User: The target is a bacterial muconolactone isomerase domain-containing protein.

Target sequence: MQILAVSKVAQGATMEKVSEHGPHEVKHTMEAYLDGKIRNFWFQVNRPGVVFILECENEDEARSILNEQPFVDVGLMEFDVFPLQPLLPFGTLIGRKLAF

Starting nanobody sequence: QVQLVESGGGLVQAGDSLRLSCAASGRSFSLYGMGWFRQALGKEREFVAVISGNGDWTYYTDSVKGRFTISRDNAKNTVYLQMNSLKPEDTAVYYCARKDRPLGYFFYEPDEYDYWGQGTQVTVSS

Backbone model:
Amino acid sequence: MQILAVSKVAQGATMEKVSEHGPHEVKHTMEAYLDGKIRNFWFQVNRPGVVFILECENEDEARSILNEQPFVDVGLMEFDVFPLQPLLPFGTLIGRKLAF
Amino acid sequence: QVQLVESGGGLVQAGDSLRLSCAASGRSFSLYGMGWFRQALGKEREFVAVISGNGDWTYYTDSVKGRFTISRDNAKNTVYLQMNSLKPEDTAVYYCARKDRPLGYFFYEPDEYDYWGQGTQVTVSS
Repeated sequence: MQILAVSKVAQGATMEKVSEHGPHEVKHTMEAYLDGKIRNFWFQVNRPGVVFILECENEDEARSILNEQPFVDVGLMEFDVFPLQPLLPFGTLIGRKLAF
Repeated sequence: QVQLVESGGGLVQAGDSLRLSCAASGRSFSLYGMGWFRQALGKEREFVAVISGNGDWTYYTDSVKGRFTISRDNAKNTVYLQMNSLKPEDTAVYYCARKDRPLGYFFYEPDEYDYWGQGTQVTVSS
């Protein structure tokens, strides 16, 4: 399933800590993308942070994946997660079978 | 073309206040984050403060936190730096900069900014 993950940088984050862990955060994000755990990633426009679309089985797995991020591990960043499902009404509009 | 013009610099005494302004030309000012940097004689340009395009998020380097306030007026295409309780170590040329990329993690790096003003001198005597 796909899960939306929206981050915010922690209030106690400093430029020193971001500089120290930033290269590892970027590398880990790229590795998670290549491993198929992260399907999409964006920066937020009006605050520091990212938005991920995760590919995993459930919210517990999503949290496990996110807790492996260096910024999360050292307390620089936090995520809110939102499990997703397809817009089933679109299936009705185009004559496709609805899933229950 | 984007042009950034700083003003409001000058010579002041320690403990004084000063307000810098940066007038921006170009379209869509409210889409872009704005930053203030400073460069003291013989030193590299260092981050001071940043504000998001909509003004809702700000961040300050530790040495100015609680003394400096960054703000913006998107109707006037202007960003401000209010500098209170000035110290001799605040003496520098102050630069306004525009960030065309998302804020990201590294908003304090000069290389993340796409346009720069000419700078305005701030001198704080003891």

Expert: Every structure and binding outcome here is computed, not measured.

User: In the nanobody, Leu31 grazes target Val45 and Pro102 rests on target Phe43. Which direction does binding move with Leu31Phe + Pro102Leu?

Expert: Downward, by prediction, so the starting sequence remains the working design. No reliable binding mode emerges. Proline may help shape the CDR3 loop, but either mutation could be responsible.

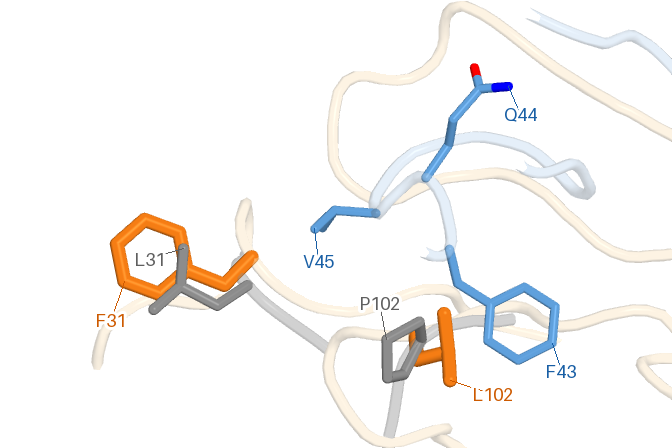
Leu31Phe + Pro102Leu near target Phe43, Gln44 and Val45, with old side chains gray, new ones orange and target residues blue. Here and below, any dashes link polar atoms that lie close in one sampled model; the discussion ignores those that don't recur across predictions.

User: Asn54 in CDR2 touches target Asn46 and hydrogen-bonds to it through its own backbone. Would Asn54Asp likely compromise the binder's hold?

Expert: Unlikely; the hold is predicted to tighten, and this becomes the working design. Asp54 keeps both interactions and adds a salt bridge to target Arg47, while binder Leu103 reaches target Asn46. A negative charge near the arginine probably helps, with little change in shape.

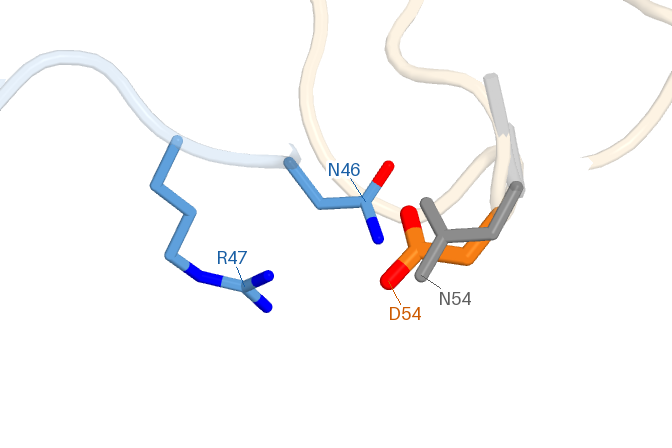
Asn54Asp beside target Asn46 and Arg47.

User: Ser52 touches target Asn46, Trp57 covers target Arg47 and Pro48, Tyr59 hydrogen-bonds to the target backbone at Ala13 and Met15, and Pro102 meets target Phe43. Any binding benefit from Ser52Gln + Trp57Glu + Tyr59Met + Pro102Leu?

Expert: None. It is a large predicted liability and is dropped. The binder cannot be placed with confidence. Losing two aromatic surfaces from CDR2 is a plausible cause, though no mutation is isolated.

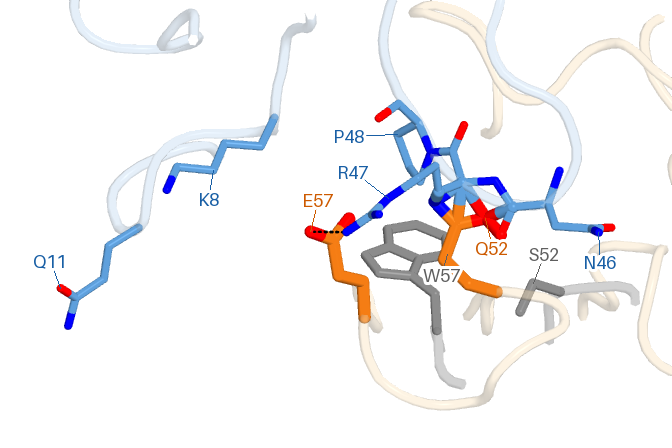
Ser52Gln and Trp57Glu with target Lys8, Gln11, Asn46, Arg47 and Pro48.

User: Gly53 and Asp54 hydrogen-bond to target Asn46. In CDR3, Tyr105 sits among target Glu25, Phe43, Val50, Phe71 and Met77, and Tyr108 meets target Met15, Val18 and Ser19. Does Gly53Val + Asp54Asn + Tyr105Glu + Tyr108Glu gain or lose affinity against the working design?

Expert: It loses a great deal of predicted affinity and is discarded. No convincing complex forms. Charged glutamates probably suit these largely hydrophobic sites poorly, although the CDR2 mutations may contribute.

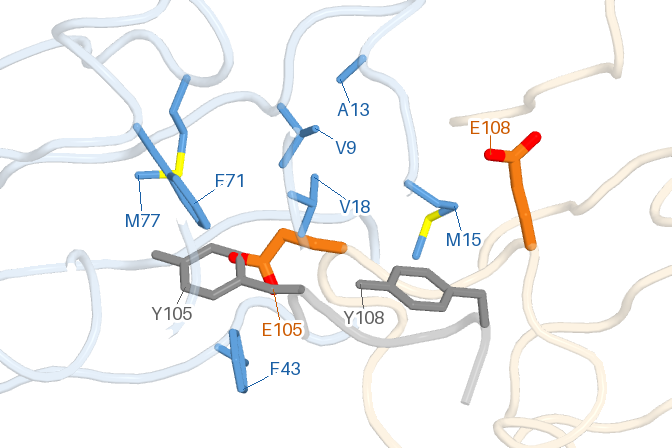
Tyr105Glu and Tyr108Glu with target residues including Met15, Val18, Phe43, Phe71 and Met77.

User: Phe106 in CDR3 lies against Val18 and Gly22 on a target helix. Which way does binding move with Phe106Asp?

Expert: Sharply downward in the prediction, so Phe106 stays. The binder's placement becomes uncertain. In this version of the loop, aspartate apparently cannot make up for the ring's packing.

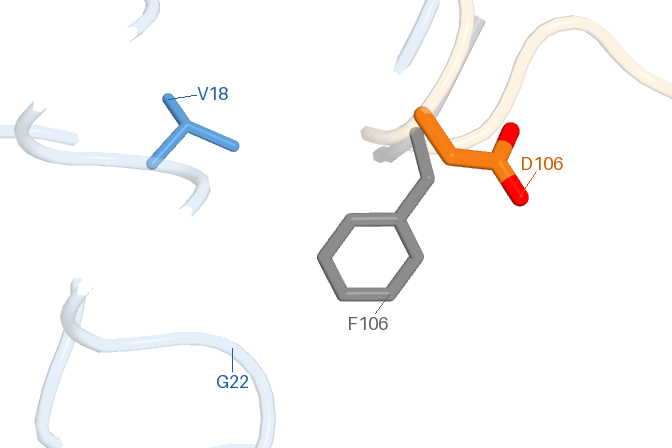
Phe106Asp beside target Val18 and Gly22.

User: Leu31 in CDR1 grazes target Val45, and Leu103 in CDR3 lies along target Asn46, Arg47 and Pro48. Would Leu31Arg + Leu103Ile compromise the hold?

Expert: Unlikely; the modelled hold tightens, and both mutations are kept. Arg31 still only grazes target Val45. Ile103 retains the leucine's contacts and adds packing and a backbone-to-backbone hydrogen bond with that valine. Binder Asp54 loses its backbone bond, and binder Phe107 leaves target Pro48. The beta-branched isoleucine may favor an extended backbone that pairs with the target loop, but its effect is not separated from Arg31's.

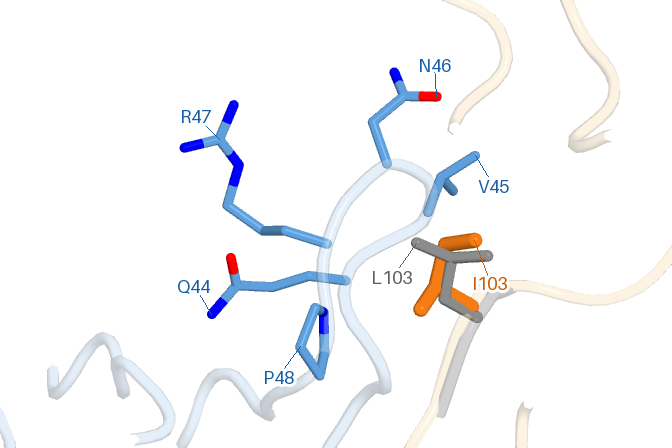
Leu103Ile along target residues Gln44 to Pro48.

User: Ser28 in CDR1 has no lasting contact, while Tyr108 leans on target Met15 and Val18. Any benefit from Ser28Gly + Tyr108Leu?

Expert: Yes, a predicted benefit, and both join the working design. Leu108 rests against target Glu16, which gains a hydrogen bond from binder Tyr59 and is no longer close to the like-charged binder Asp62. Binder Tyr105 trades target Glu25 for Val18, and binder Phe47 leaves target Met15. Better surroundings for Glu16 may explain the pair's gain.

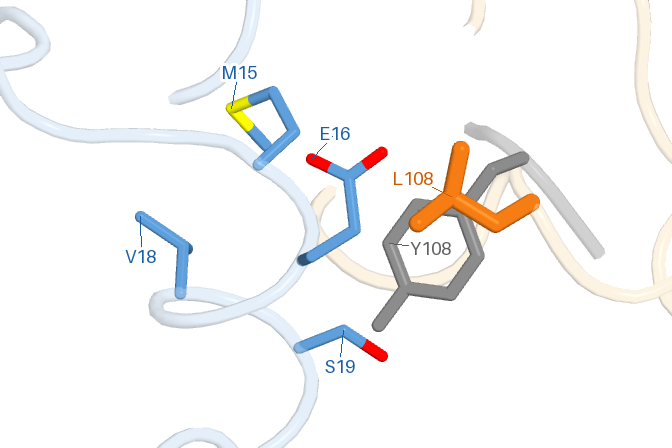
Tyr108Leu with target Met15, Glu16, Val18 and Ser19.

User: Arg31 skims target Val45, Ser52 touches target Asn46, Tyr105 nestles among target Val18, Phe43, Phe71 and Met77, and Leu108 meets target Glu16. Explain whether Arg31Glu + Ser52Asn + Tyr105Asn + Leu108Gly gains or loses affinity.

Expert: It loses heavily in computed affinity and is set aside. There is no dependable bound arrangement. Taking the ring out of the hydrophobic pocket is a likely cause, though the other mutations could matter too.

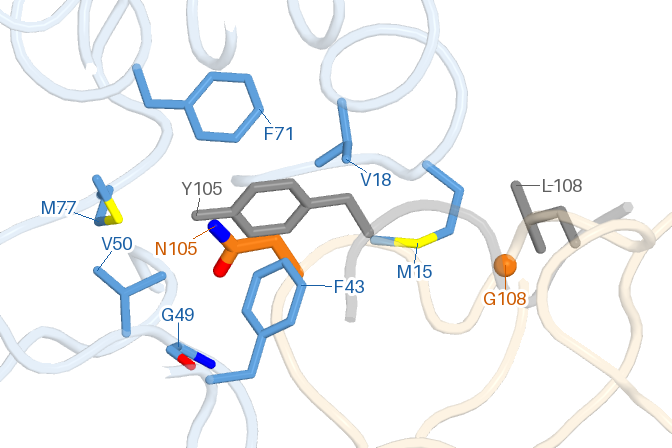
Tyr105Asn and Leu108Gly with target residues including Met15, Val18, Phe43, Phe71 and Met77.

User: Gly33 in CDR1 makes no stable contact, and Phe106 now covers target Ser19, Gly22 and Pro23. Where does binding go with Gly33Ala + Phe106Asp?

Expert: Downward, as modelled, so neither is kept. Neither new residue holds a contact, and the binder shifts: its Gly53 loses the bond to target Asn46, and its Tyr59 moves from target Met15 to Val9, Ala10 and Gln11. The ring may help keep this loop seated.

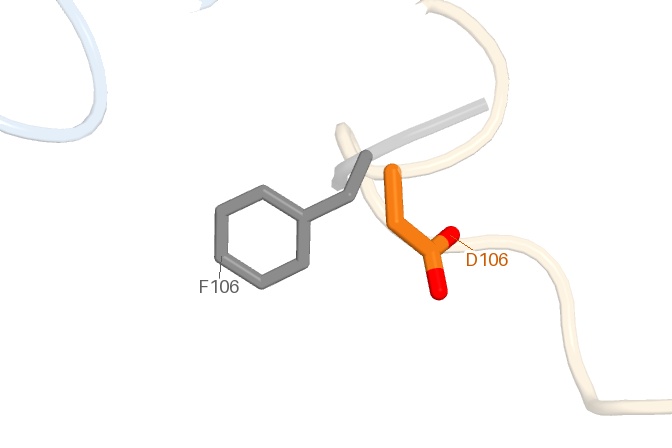
Phe106Asp, with the old binder laid onto the new pose and no target residue near enough to draw.

User: Phe107 in CDR3 touches target Met15. Would Phe107Pro compromise the hold?

Expert: Yes, severely, according to the prediction, so Phe107 stays. Proline still touches target Met15, but binder Asp54 loses its hydrogen bond to target Asn46, and binder Pro102 and Phe106 lose target Val45 and Pro23, respectively. Proline's restricted backbone may fit poorly with its present neighbors.

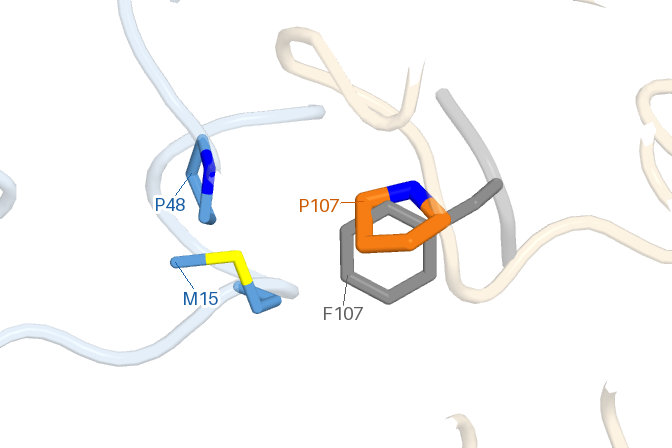
Phe107Pro with target Met15 and Pro48.

User: Asp111 in CDR3 has no persistent contact with the target. Any benefit from Asp111Lys?

Expert: None. It is a major predicted liability and is left out. Lysine holds no contact either. Binder residues 105 to 107 adjust their packing, but the contacts do not explain the loss.

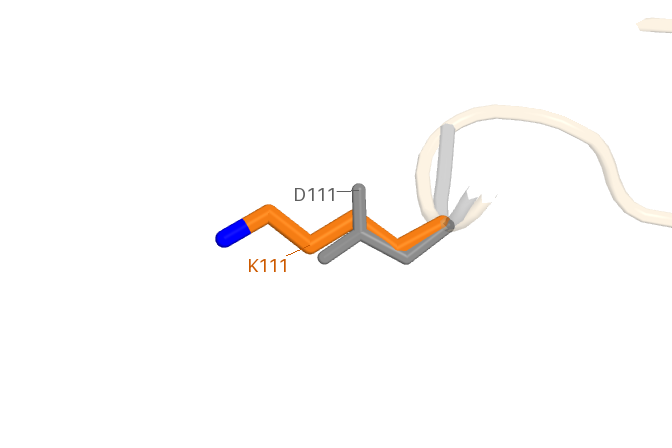
Asp111Lys, with the old binder laid onto the new pose and no target residue within drawing range.

User: Tyr59 lies against target Met15 and hydrogen-bonds to its backbone and to target Glu16. Does Tyr59Thr gain or lose affinity?

Expert: It loses predicted affinity by a wide margin, so Tyr59 stays. Threonine still touches target Met15 but makes neither hydrogen bond, probably because its hydroxyl cannot reach as far. New packing by binder Tyr105 and Phe106 does not compensate.

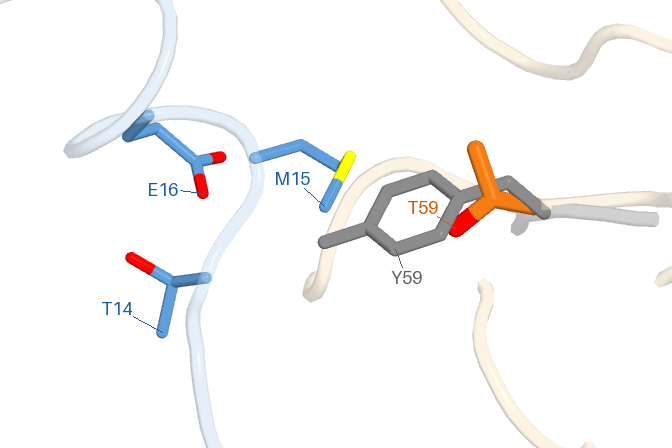
Tyr59Thr with target Thr14, Met15 and Glu16.

User: Gly104 in CDR3 brushes target Met15, Phe43 and Pro48, and Leu108 touches target Glu16. Which direction does binding move with Gly104Arg + Leu108Tyr?

Expert: Steeply downward, by prediction, and the working design stands. No trustworthy placement appears. Earlier designs accommodate Tyr108, so suspicion falls on arginine crowding the space around position 104.

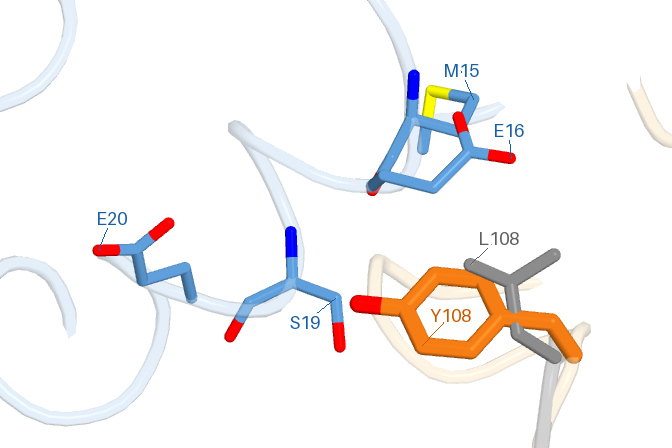
Leu108Tyr with target Met15, Glu16, Ser19 and Glu20, the variant laid onto the earlier design's pose.

User: Phe106 still covers target Ser19, Gly22 and Pro23, and Asp111 lacks a regular target partner. Would Phe106Asp + Asp111Lys compromise the hold?

Expert: Yes, a weaker hold is expected, and the pair is dropped. Asp106 only skims target Met15, and Lys111 holds no contact. The binder shifts, losing CDR2 hydrogen bonds to target Asn46 and Met15 as its Tyr59 moves toward target Val9, Ala10 and Gly12. Losing the ring may again unseat the loop.

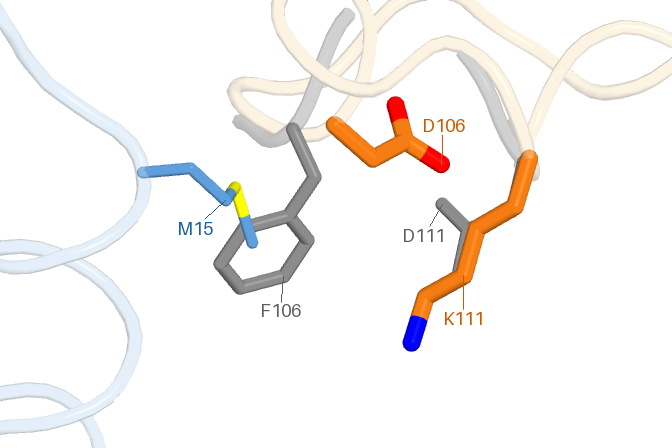
Phe106Asp + Asp111Lys with target Met15, the old binder laid onto the new pose.

User: Asp54 touches and hydrogen-bonds to target Asn46. Any benefit from the reversal, Asp54Asn?

Expert: None. It is a predicted liability, so Asp54 stays. Asparagine keeps the packing but loses the hydrogen bond. The working design shows no salt bridge here, so aspartate's advantage may lie in accepting hydrogen bonds or in a looser attraction to target Arg47.

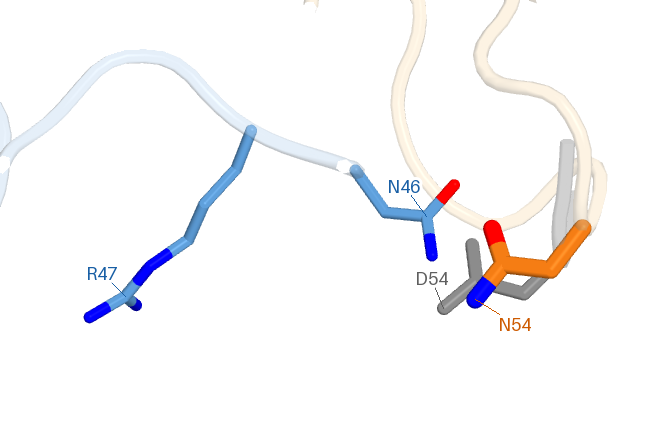
Asp54Asn beside target Asn46 and Arg47.

User: In CDR3, Arg101 and Glu109 have no lasting contacts, Phe106 covers target Ser19, Gly22 and Pro23, and Phe107 meets target Met15. Explain whether Arg101Gly + Phe106Asp + Phe107Pro + Glu109Leu gains or loses affinity.

Expert: It gains predicted affinity and becomes the working design. Asp106 hydrogen-bonds to target Ser19, Pro107 rests on target Met15, and Leu109 grazes target Ser19. Binder Ser52 and Asp54 gain hydrogen bonds with target Asn46, and binder Trp57 reaches target Met15.

Phe106Asp and Phe107Pro each fare far worse alone, so context matters. Perhaps flexible glycine and rigid proline reshape the loop so that aspartate finds a partner, but no single mutation can take the credit.

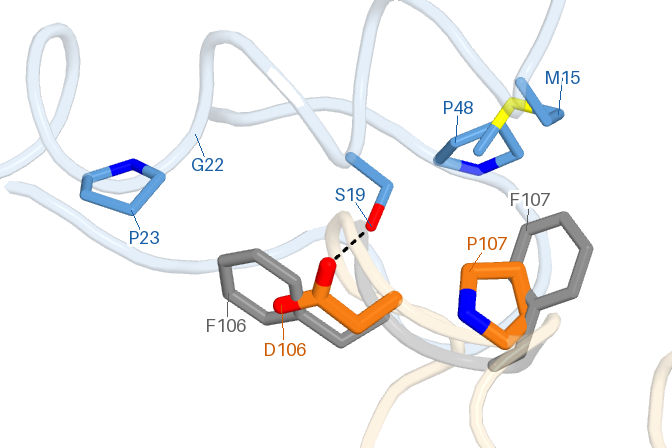
Phe106Asp and Phe107Pro with target Met15, Ser19, Gly22, Pro23 and Pro48.

User: Ser52 hydrogen-bonds to the backbone of target Asn46, and Gly53 bonds to that residue through its own backbone. Which way does binding move with Ser52Leu + Gly53Ser?

Expert: Far downward in the prediction, so neither is kept. Leu52 touches target Asn46 and Arg47 without a hydrogen bond, while Ser53 bonds to target Asn46. Binder Asp54 and Ile103 lose their backbone bonds to the target loop, suggesting that the added bulk pries it away.

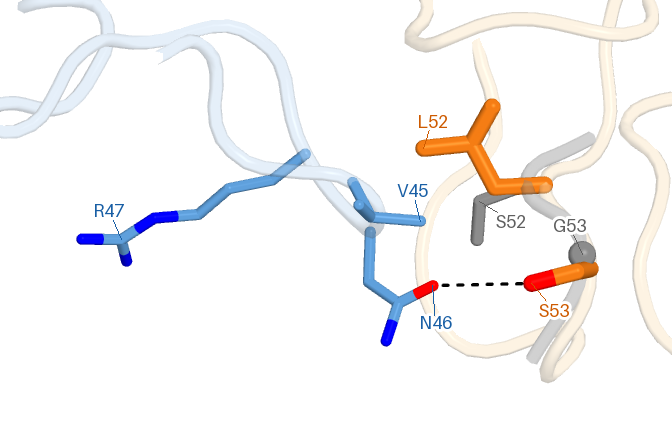
Ser52Leu + Gly53Ser with target Val45, Asn46 and Arg47.

User: Which design is best overall, and what does this target want?

Expert: The best carries Ser28Gly + Leu31Arg + Asn54Asp + Arg101Gly + Leu103Ile + Phe106Asp + Phe107Pro + Tyr108Leu + Glu109Leu. It is predicted to bind far better than the start, with a confidently modelled interface.

Final sequence: QVQLVESGGGLVQAGDSLRLSCAASGRGFSRYGMGWFRQALGKEREFVAVISGDGDWTYYTDSVKGRFTISRDNAKNTVYLQMNSLKPEDTAVYYCARKDGPIGYDPLLPDEYDYWGQGTQVTVSS

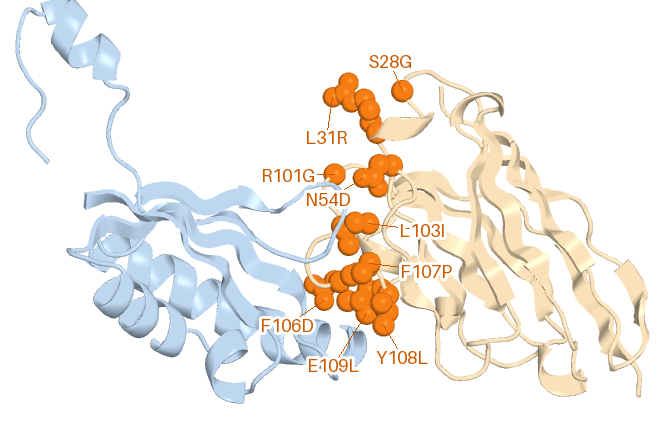
The whole final complex, with the target pale blue, the binder pale orange and side chains that differ from the start as orange spheres.

The predictions favor a close, hydrogen-bonded fit to the target loop from Val45 to Pro48, using small binder residues at 52 and 53, aspartate at 54 and the backbone of Ile103. They also favor keeping the binder's aromatic anchors: Trp57 over target Met15, Arg47 and Pro48, Tyr59 bonding to target Met15 and Glu16, and Tyr105 in the pocket around target Phe43, Val50, Phe71 and Met77. Of these anchors, only Tyr59 is tested alone. Along the target helix from Met15 to Ser19, they favor polar Asp106 beside nonpolar Pro107 and Leu108, with Asp106 and Pro107 succeeding only as a set with Gly101 and Leu109.

They argue against bulk at binder positions 52, 53 and probably 104, shortening Tyr59, charged or small polar replacements for Tyr105, lysine at 111, and adopting Phe106Asp or Phe107Pro alone.